The target is a CDI immunity protein domain-containing protein from Bacillota.

Target sequence: MNKYKEFIKTMKREHLNNAAVIDVLNIYVNGHNFVKRLEDFNNKKGERREYNGVIYSDEYEKDDESYFGQNKVLFYSGDSDDDCDIVSYSELYQYLRAACKFYIEKNFEKKEIIEELLMKLKNTYAY

Starting minibinder sequence: LDVELSADDLATIARLVRIYGERMAEIVRRGKSEADVRRDLDDTQEQLNDDVMAVLLKAARAQQ

Predicted starting complex, target first:
Amino acid sequence: MNKYKEFIKTMKREHLNNAAVIDVLNIYVNGHNFVKRLEDFNNKKGERREYNGVIYSDEYEKDDESYFGQNKVLFYSGDSDDDCDIVSYSELYQYLRAACKFYIEKNFEKKEIIEELLMKLKNTYAY
Amino acid sequence: LDVELSADDLATIARLVRIYGERMAEIVRRGKSEADVRRDLDDTQEQLNDDVMAVLLKAARAQQ
Repeated sequence: MNKYKEFIKTMKREHLNNAAVIDVLNIYVNGHNFVKRLEDFNNKKGERREYNGVIYSDEYEKDDESYFGQNKVLFYSGDSDDDCDIVSYSELYQYLRAACKFYIEKNFEKKEIIEELLMKLKNTYAY
Repeated sequence: LDVELSADDLATIARLVRIYGERMAEIVRRGKSEADVRRDLDDTQEQLNDDVMAVLLKAARAQQ
């Protein structure tokens, strides 16, 4: 079964519809670095790549033209200005919870580690 | 994942390959230890693979 299609269906079932967020998380959950990705999220550490990435608004000063709001995270997947989504910390946590559930179903041996990280993420994004 | 790739999608992939290829050359030139060079090259290859997958996912969505 195509694991990338399965993730997209899971996001739609959860009513999670931000395309750039879904595409970035689809890559993370189906890669071999998902635990590290969760640790990066818990540290509010983004990553800029050539075609996809995660950017935290708090890396900008509030008077910077690049600032996009308090407690906001930008996901991009594409090379156009329109290929991005800005989400709140609460929205991000909902995506991460759904992604963790998907990952555990396919990587049951990692369940305890992922659940521990998800609890830390809940505290970090304090919603 | 069955997708049709446009000429623009293929050009984007070619650009990503060129960019990441230039980064790999820089990694070799830095003169770090053999273990560090190997790790950095593997990380760069993974980033290229992830970016190409993102192109494919976006193309698949556009066909929906």

All structures and effects described here come from computation rather than experiment.

## Mutant 1: position 55

With V to F at position 55, predicted affinity falls far below that of the starting design, which serves as the template until a mutant improves on it. V55, in the binder's second helix, packs against target Y51, and phenylalanine keeps that partner. Neighboring binder residues even gain contacts, so the contacts alone do not explain the loss; the ring may be too bulky here.

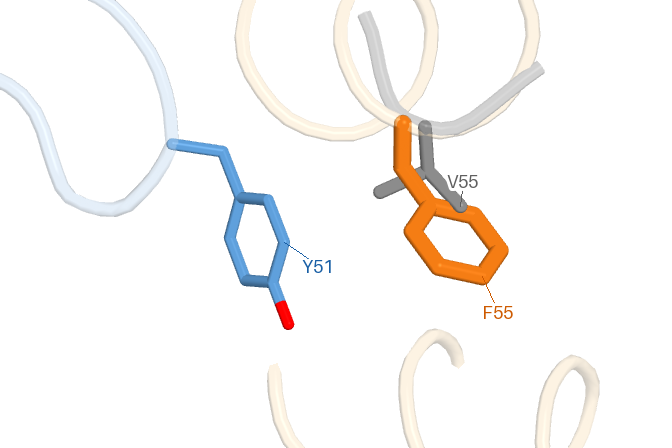
V to F at position 55, with the old side chain in gray, the new one in orange and target Y51 in blue. Here and below, any dashes link polar atoms that lie close in one sampled model; the text goes by what most predictions agree on, which may be fewer bonds.

## Mutant 2: position 16

Our model suggests that L to K at position 16, in the first helix, severely hinders recognition of the target. Lysine keeps leucine's contact with target Y51 and forms a salt bridge to target E50, as binder R15 now also does. However, E50 loses its packing with binder I19 and Y20 and its salt bridge with binder R23. The new charge pairs appear to be a poor exchange for that arrangement.

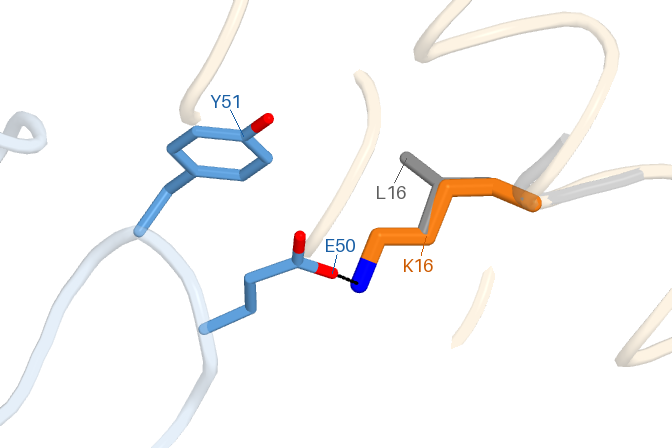
L to K at position 16 beside target E50 and Y51, with the old binder superimposed on the new pose.

## Mutant 3: position 61

R to L at position 61 is predicted to be unfavorable for binding. Near the end of the second helix, R61 rests on target A19 and forms a salt bridge with target D23. Leucine contacts target I8 instead, which probably cannot repay the lost charge pair. Binder D51 also loses its hydrogen bond to target N52, and binder L57 its contact with D23.

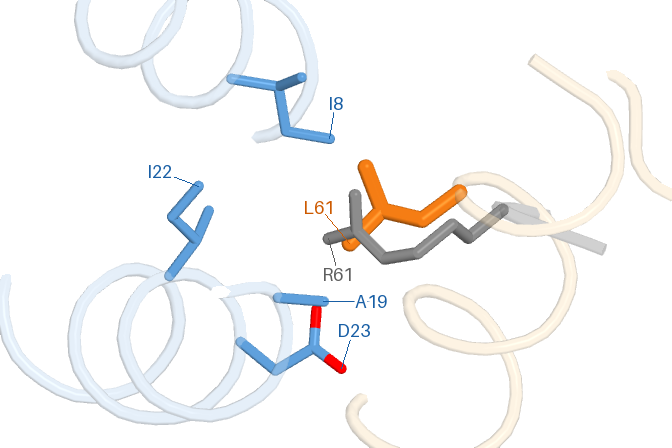
R to L at position 61, with target I8, A19, I22 and D23.

## Mutant 4: positions 1 and 61

Combining L to I at position 1 with R to M at position 61 diminishes predicted affinity relative to the template. In the binder's N-terminal loop, L1 only grazes target N2, whereas isoleucine packs against target M1. Methionine at position 61 behaves as leucine does, trading target A19 and D23 for I8. The missing salt bridge is again a plausible cause, although neither mutation is tested alone.

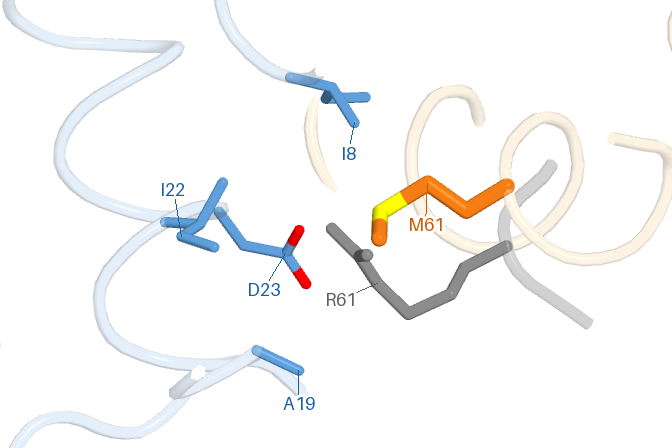
R to M at position 61, with target I8, A19, I22 and D23.

## Mutant 5: position 53

Our model suggests that M to L at position 53 has little effect on recognition. Both side chains reach from the second helix to target Y4 and I27, a hydrophobic patch that seems to accept either. Binder D51 gains contacts with target E50 without evident benefit, and the template stays unchanged.

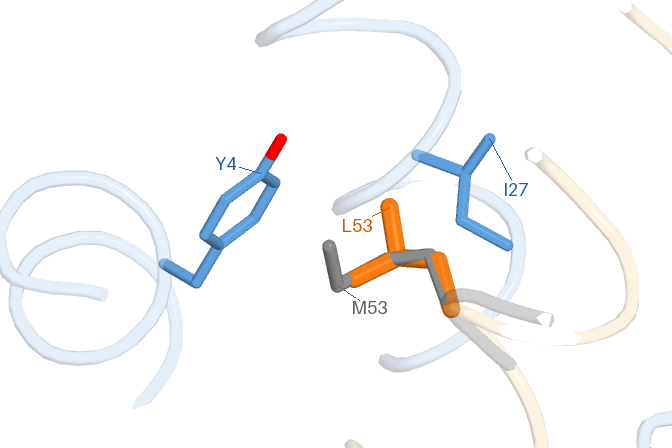
M to L at position 53, with target Y4 and I27.

## Mutant 6: position 47

Q to A at position 47 is predicted to be favorable for binding, and it enters the template. Alanine preserves glutamine's contact with target R49, while binder D51, one turn along the second helix, gains packing against target E50 and hydrogen bonds to the backbone of target E50 and N52. The smaller side chain may let the helix settle against this loop. The E50 contacts also arise in mutants 1 and 5, so they alone cannot explain the gain.

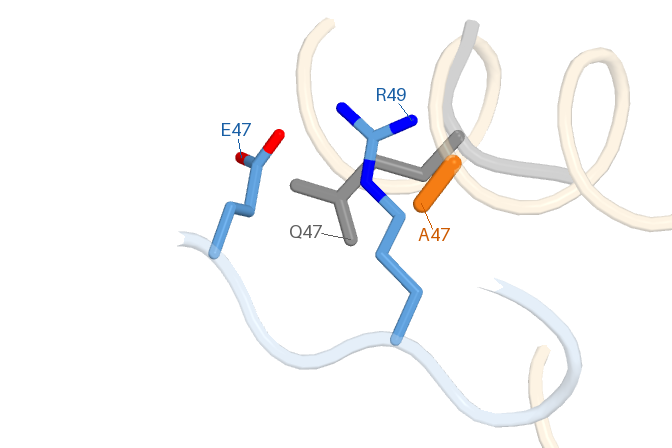
Q to A at binder position 47, with target E47 and R49.

## Mutant 7: positions 16 and 57

With L to H at position 16 and L to Q at position 57, computed affinity drops sharply. In the template, binder L16 lies against target Y51, and L57, in the second helix, touches target Y4, D23, N26 and I27. The mutant cannot be placed reliably on the target, so its contacts are unknown. Making two packing leucines more polar is a likely cause, but their contributions cannot be separated.

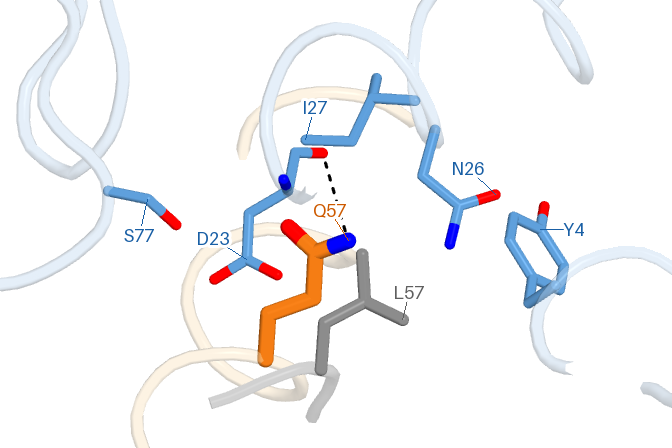
L to Q at position 57, with target Y4, D23, N26, I27 and S77.

## Mutant 8: position 57

Our model suggests that L to K at position 57 alone strongly hinders recognition, and again no dependable binding geometry emerges. Although lysine could in principle pair with target D23, the leucine it replaces also lies against target Y4 and I27. Together with mutant 7, this suggests that the site needs a nonpolar side chain despite the nearby acid.

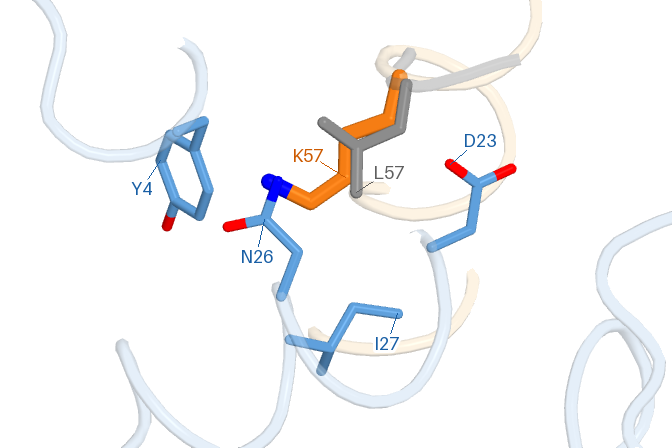
L to K at position 57, with target Y4, D23, N26 and I27.

## Mutant 9: positions 51 and 55

D to R at position 51 together with V to Y at position 55 is predicted to be highly unfavorable for binding. Binder D51 hydrogen bonds to the backbone of target E50, Y51 and N52 and to the N52 side chain. Arginine gives up this network for packing and a hydrogen bond with target Y51 and a salt bridge with target D79. The new tyrosine, unlike valine, finds no stable partner.

The binder shifts and makes some new contacts, but its T12 and L16 leave target Y51, and its R15 leaves target D79. The two larger residues probably do not fit the original arrangement, though neither can be blamed individually.

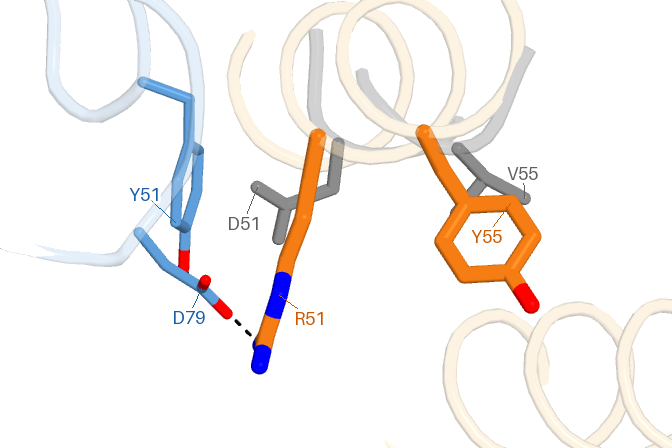
D to R at position 51 and V to Y at position 55 beside target Y51 and D79, with the old binder superimposed on the new pose.

## Mutant 10: position 47

After A to E at position 47, predicted affinity is lower than the template's. Glutamate still touches target R49, as alanine does, but it brings a negative charge close to the target's own E47. Repulsion, perhaps with the return of a glutamine-sized side chain, would account for the loss.

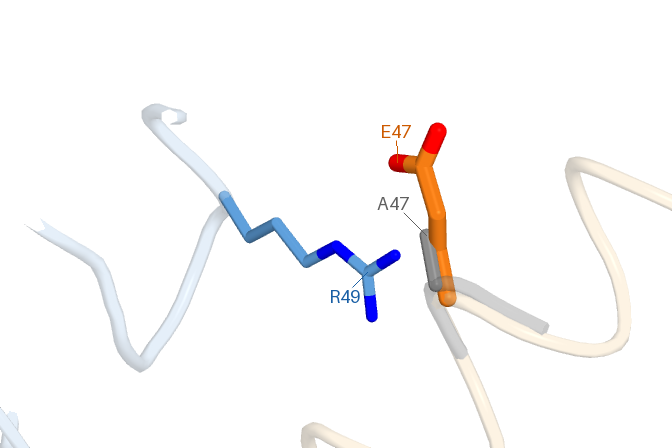
A to E at position 47, with target R49.

## Mutant 11: position 50

Our model suggests that D to L at position 50 leaves recognition essentially unaffected. From the second helix, D50 packs against target I27 and R49 and forms salt bridges with target R37 and R49. Leucine keeps only the R49 packing, but its backbone hydrogen bonds to target N52, which binder A54 now also touches. These gains may offset the lost salt bridges. The template retains aspartate.

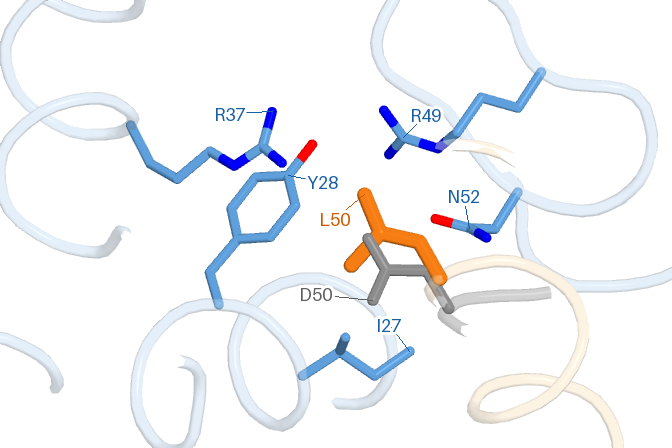
D to L at position 50, with target I27, Y28, R37, R49 and N52.

## Mutant 12: position 16

L to W at position 16 is expected to be strongly unfavorable for binding. Tryptophan covers target E50 as well as Y51, but binder I19 loses its contact with E50, and binder R15 its salt bridge with target D79. As with lysine, a side chain that reaches beyond leucine seems to disturb its neighbors on the first helix.

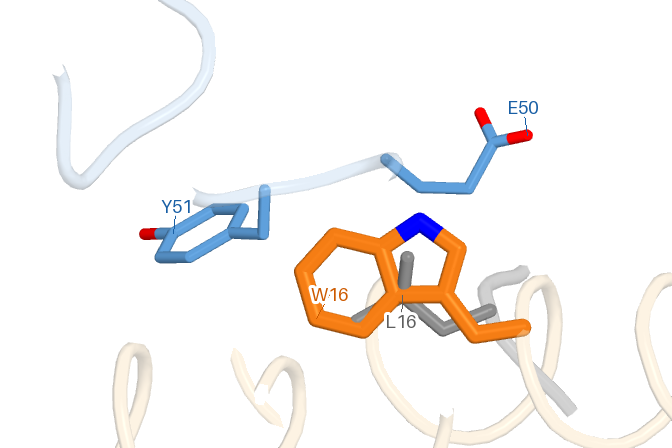
L to W at position 16, with target E50 and Y51.

## Mutant 13: position 50

With D to N at position 50, modelled affinity is diminished relative to the template. Asparagine preserves the packing against target I27 and R49 but cannot form the salt bridges to target R37 and R49. Leucine loses those too, so the charge is not indispensable; the difference may be that asparagine gains nothing in return.

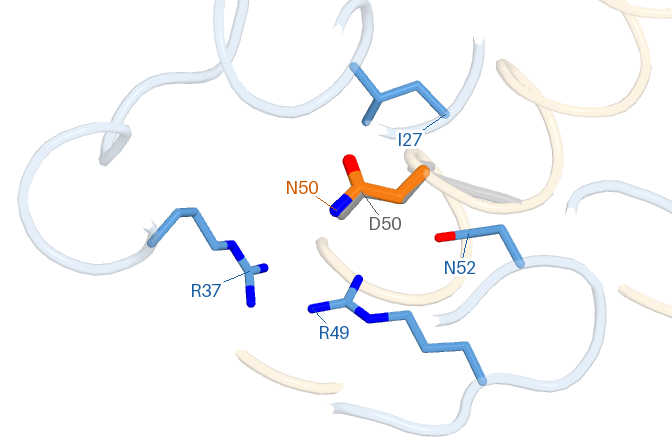
D to N at position 50, with target I27, R37, R49 and N52.

## Mutant 14: positions 17 and 60

Our model suggests that V to Q at position 17 together with A to L at position 60 enhances recognition, and both mutations are carried forward. Position 17, in the first helix, has no lasting contact with the target before or after. In the second helix, leucine reaches target K5, which alanine does not. Packing along the lysine's aliphatic stem is a plausible source of the gain, but a contribution from position 17 cannot be excluded.

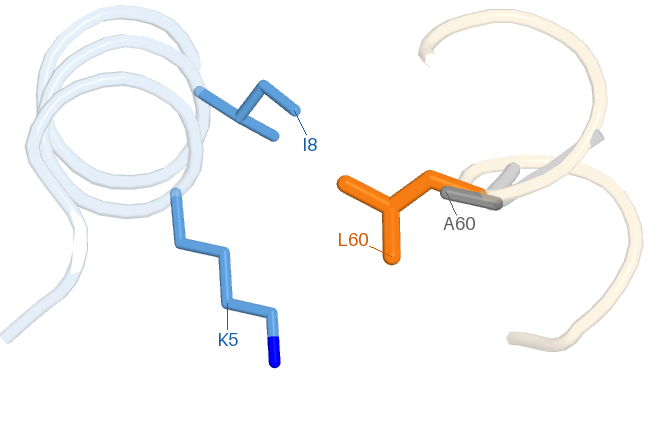
A to L at position 60, with target K5 and I8.

## Mutant 15: position 56

L to K at position 56 is predicted to be favorable for binding and joins the template. Neither side chain at this second-helix position engages the target consistently, and the only new contact is between binder L1 and target K5. The effect may be indirect, and the contacts do not establish its cause.

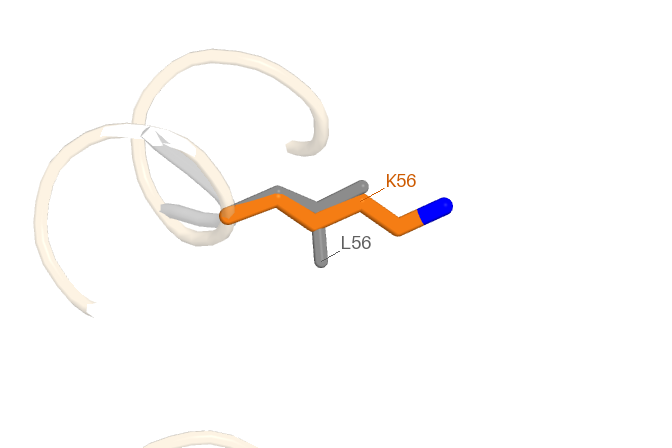
L to K at position 56, with no target residue near enough to be drawn.

## Mutant 16: position 51

With D to H at position 51, predicted affinity falls below the template's. Histidine packs against target R49, E50 and Y51 and keeps the hydrogen bonds to the backbone of the latter two, but loses both of aspartate's bonds to target N52. Elsewhere, binder L1, Y20 and A47 each lose an interaction, while binder T12 and K58 each gain one. Aspartate's compact carboxylate appears to suit this stretch of backbone better than a larger side chain.

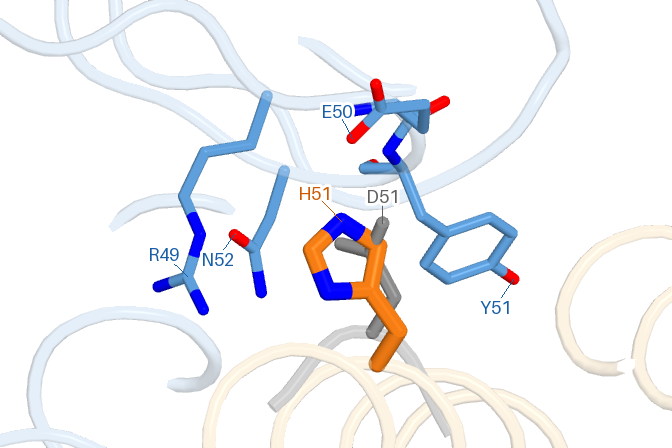
D to H at binder position 51, with target R49, E50, Y51 and N52.

## The resulting design

The best design overall is mutant 15, which carries V to Q at position 17, Q to A at position 47, L to K at position 56 and A to L at position 60. Its predicted binding is far better than that of the starting design, and its interface is modelled with confidence.

Final sequence: LDVELSADDLATIARLQRIYGERMAEIVRRGKSEADVRRDLDDTQEALNDDVMAVKLKALRAQQ

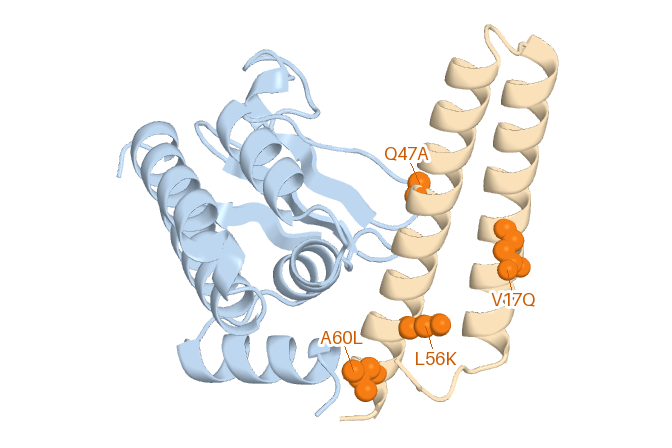
The final complex, with the target in pale blue, the binder in pale orange and the side chains that differ from the start as orange spheres.

The predictions favor a binder that surrounds target Y51 with modestly sized side chains, here T12, L16, A54 and V55, and uses aspartate at position 51 to hydrogen bond along the target backbone from E50 to N52. A second patch, at target Y4 and I27, favors nonpolar residues: leucine at binder position 57, and methionine or leucine at 53.

Salt bridges flank these patches, joining binder R15, R23, K58 and R61 to target D79, E50, D83 and D23, respectively. Of these binder residues only R61 is varied, and arginine is preferred to leucine or methionine. Binder position 50 accepts aspartate or leucine more readily than asparagine, and position 47 favors alanine. The predictions also favor lysine at 56 and the pairing of glutamine at 17 with leucine at 60, for less certain reasons. They argue against larger side chains at binder positions 16, 51 and 55, polar or charged ones at 57, and an acid at 47, even where the replacement offers new contacts.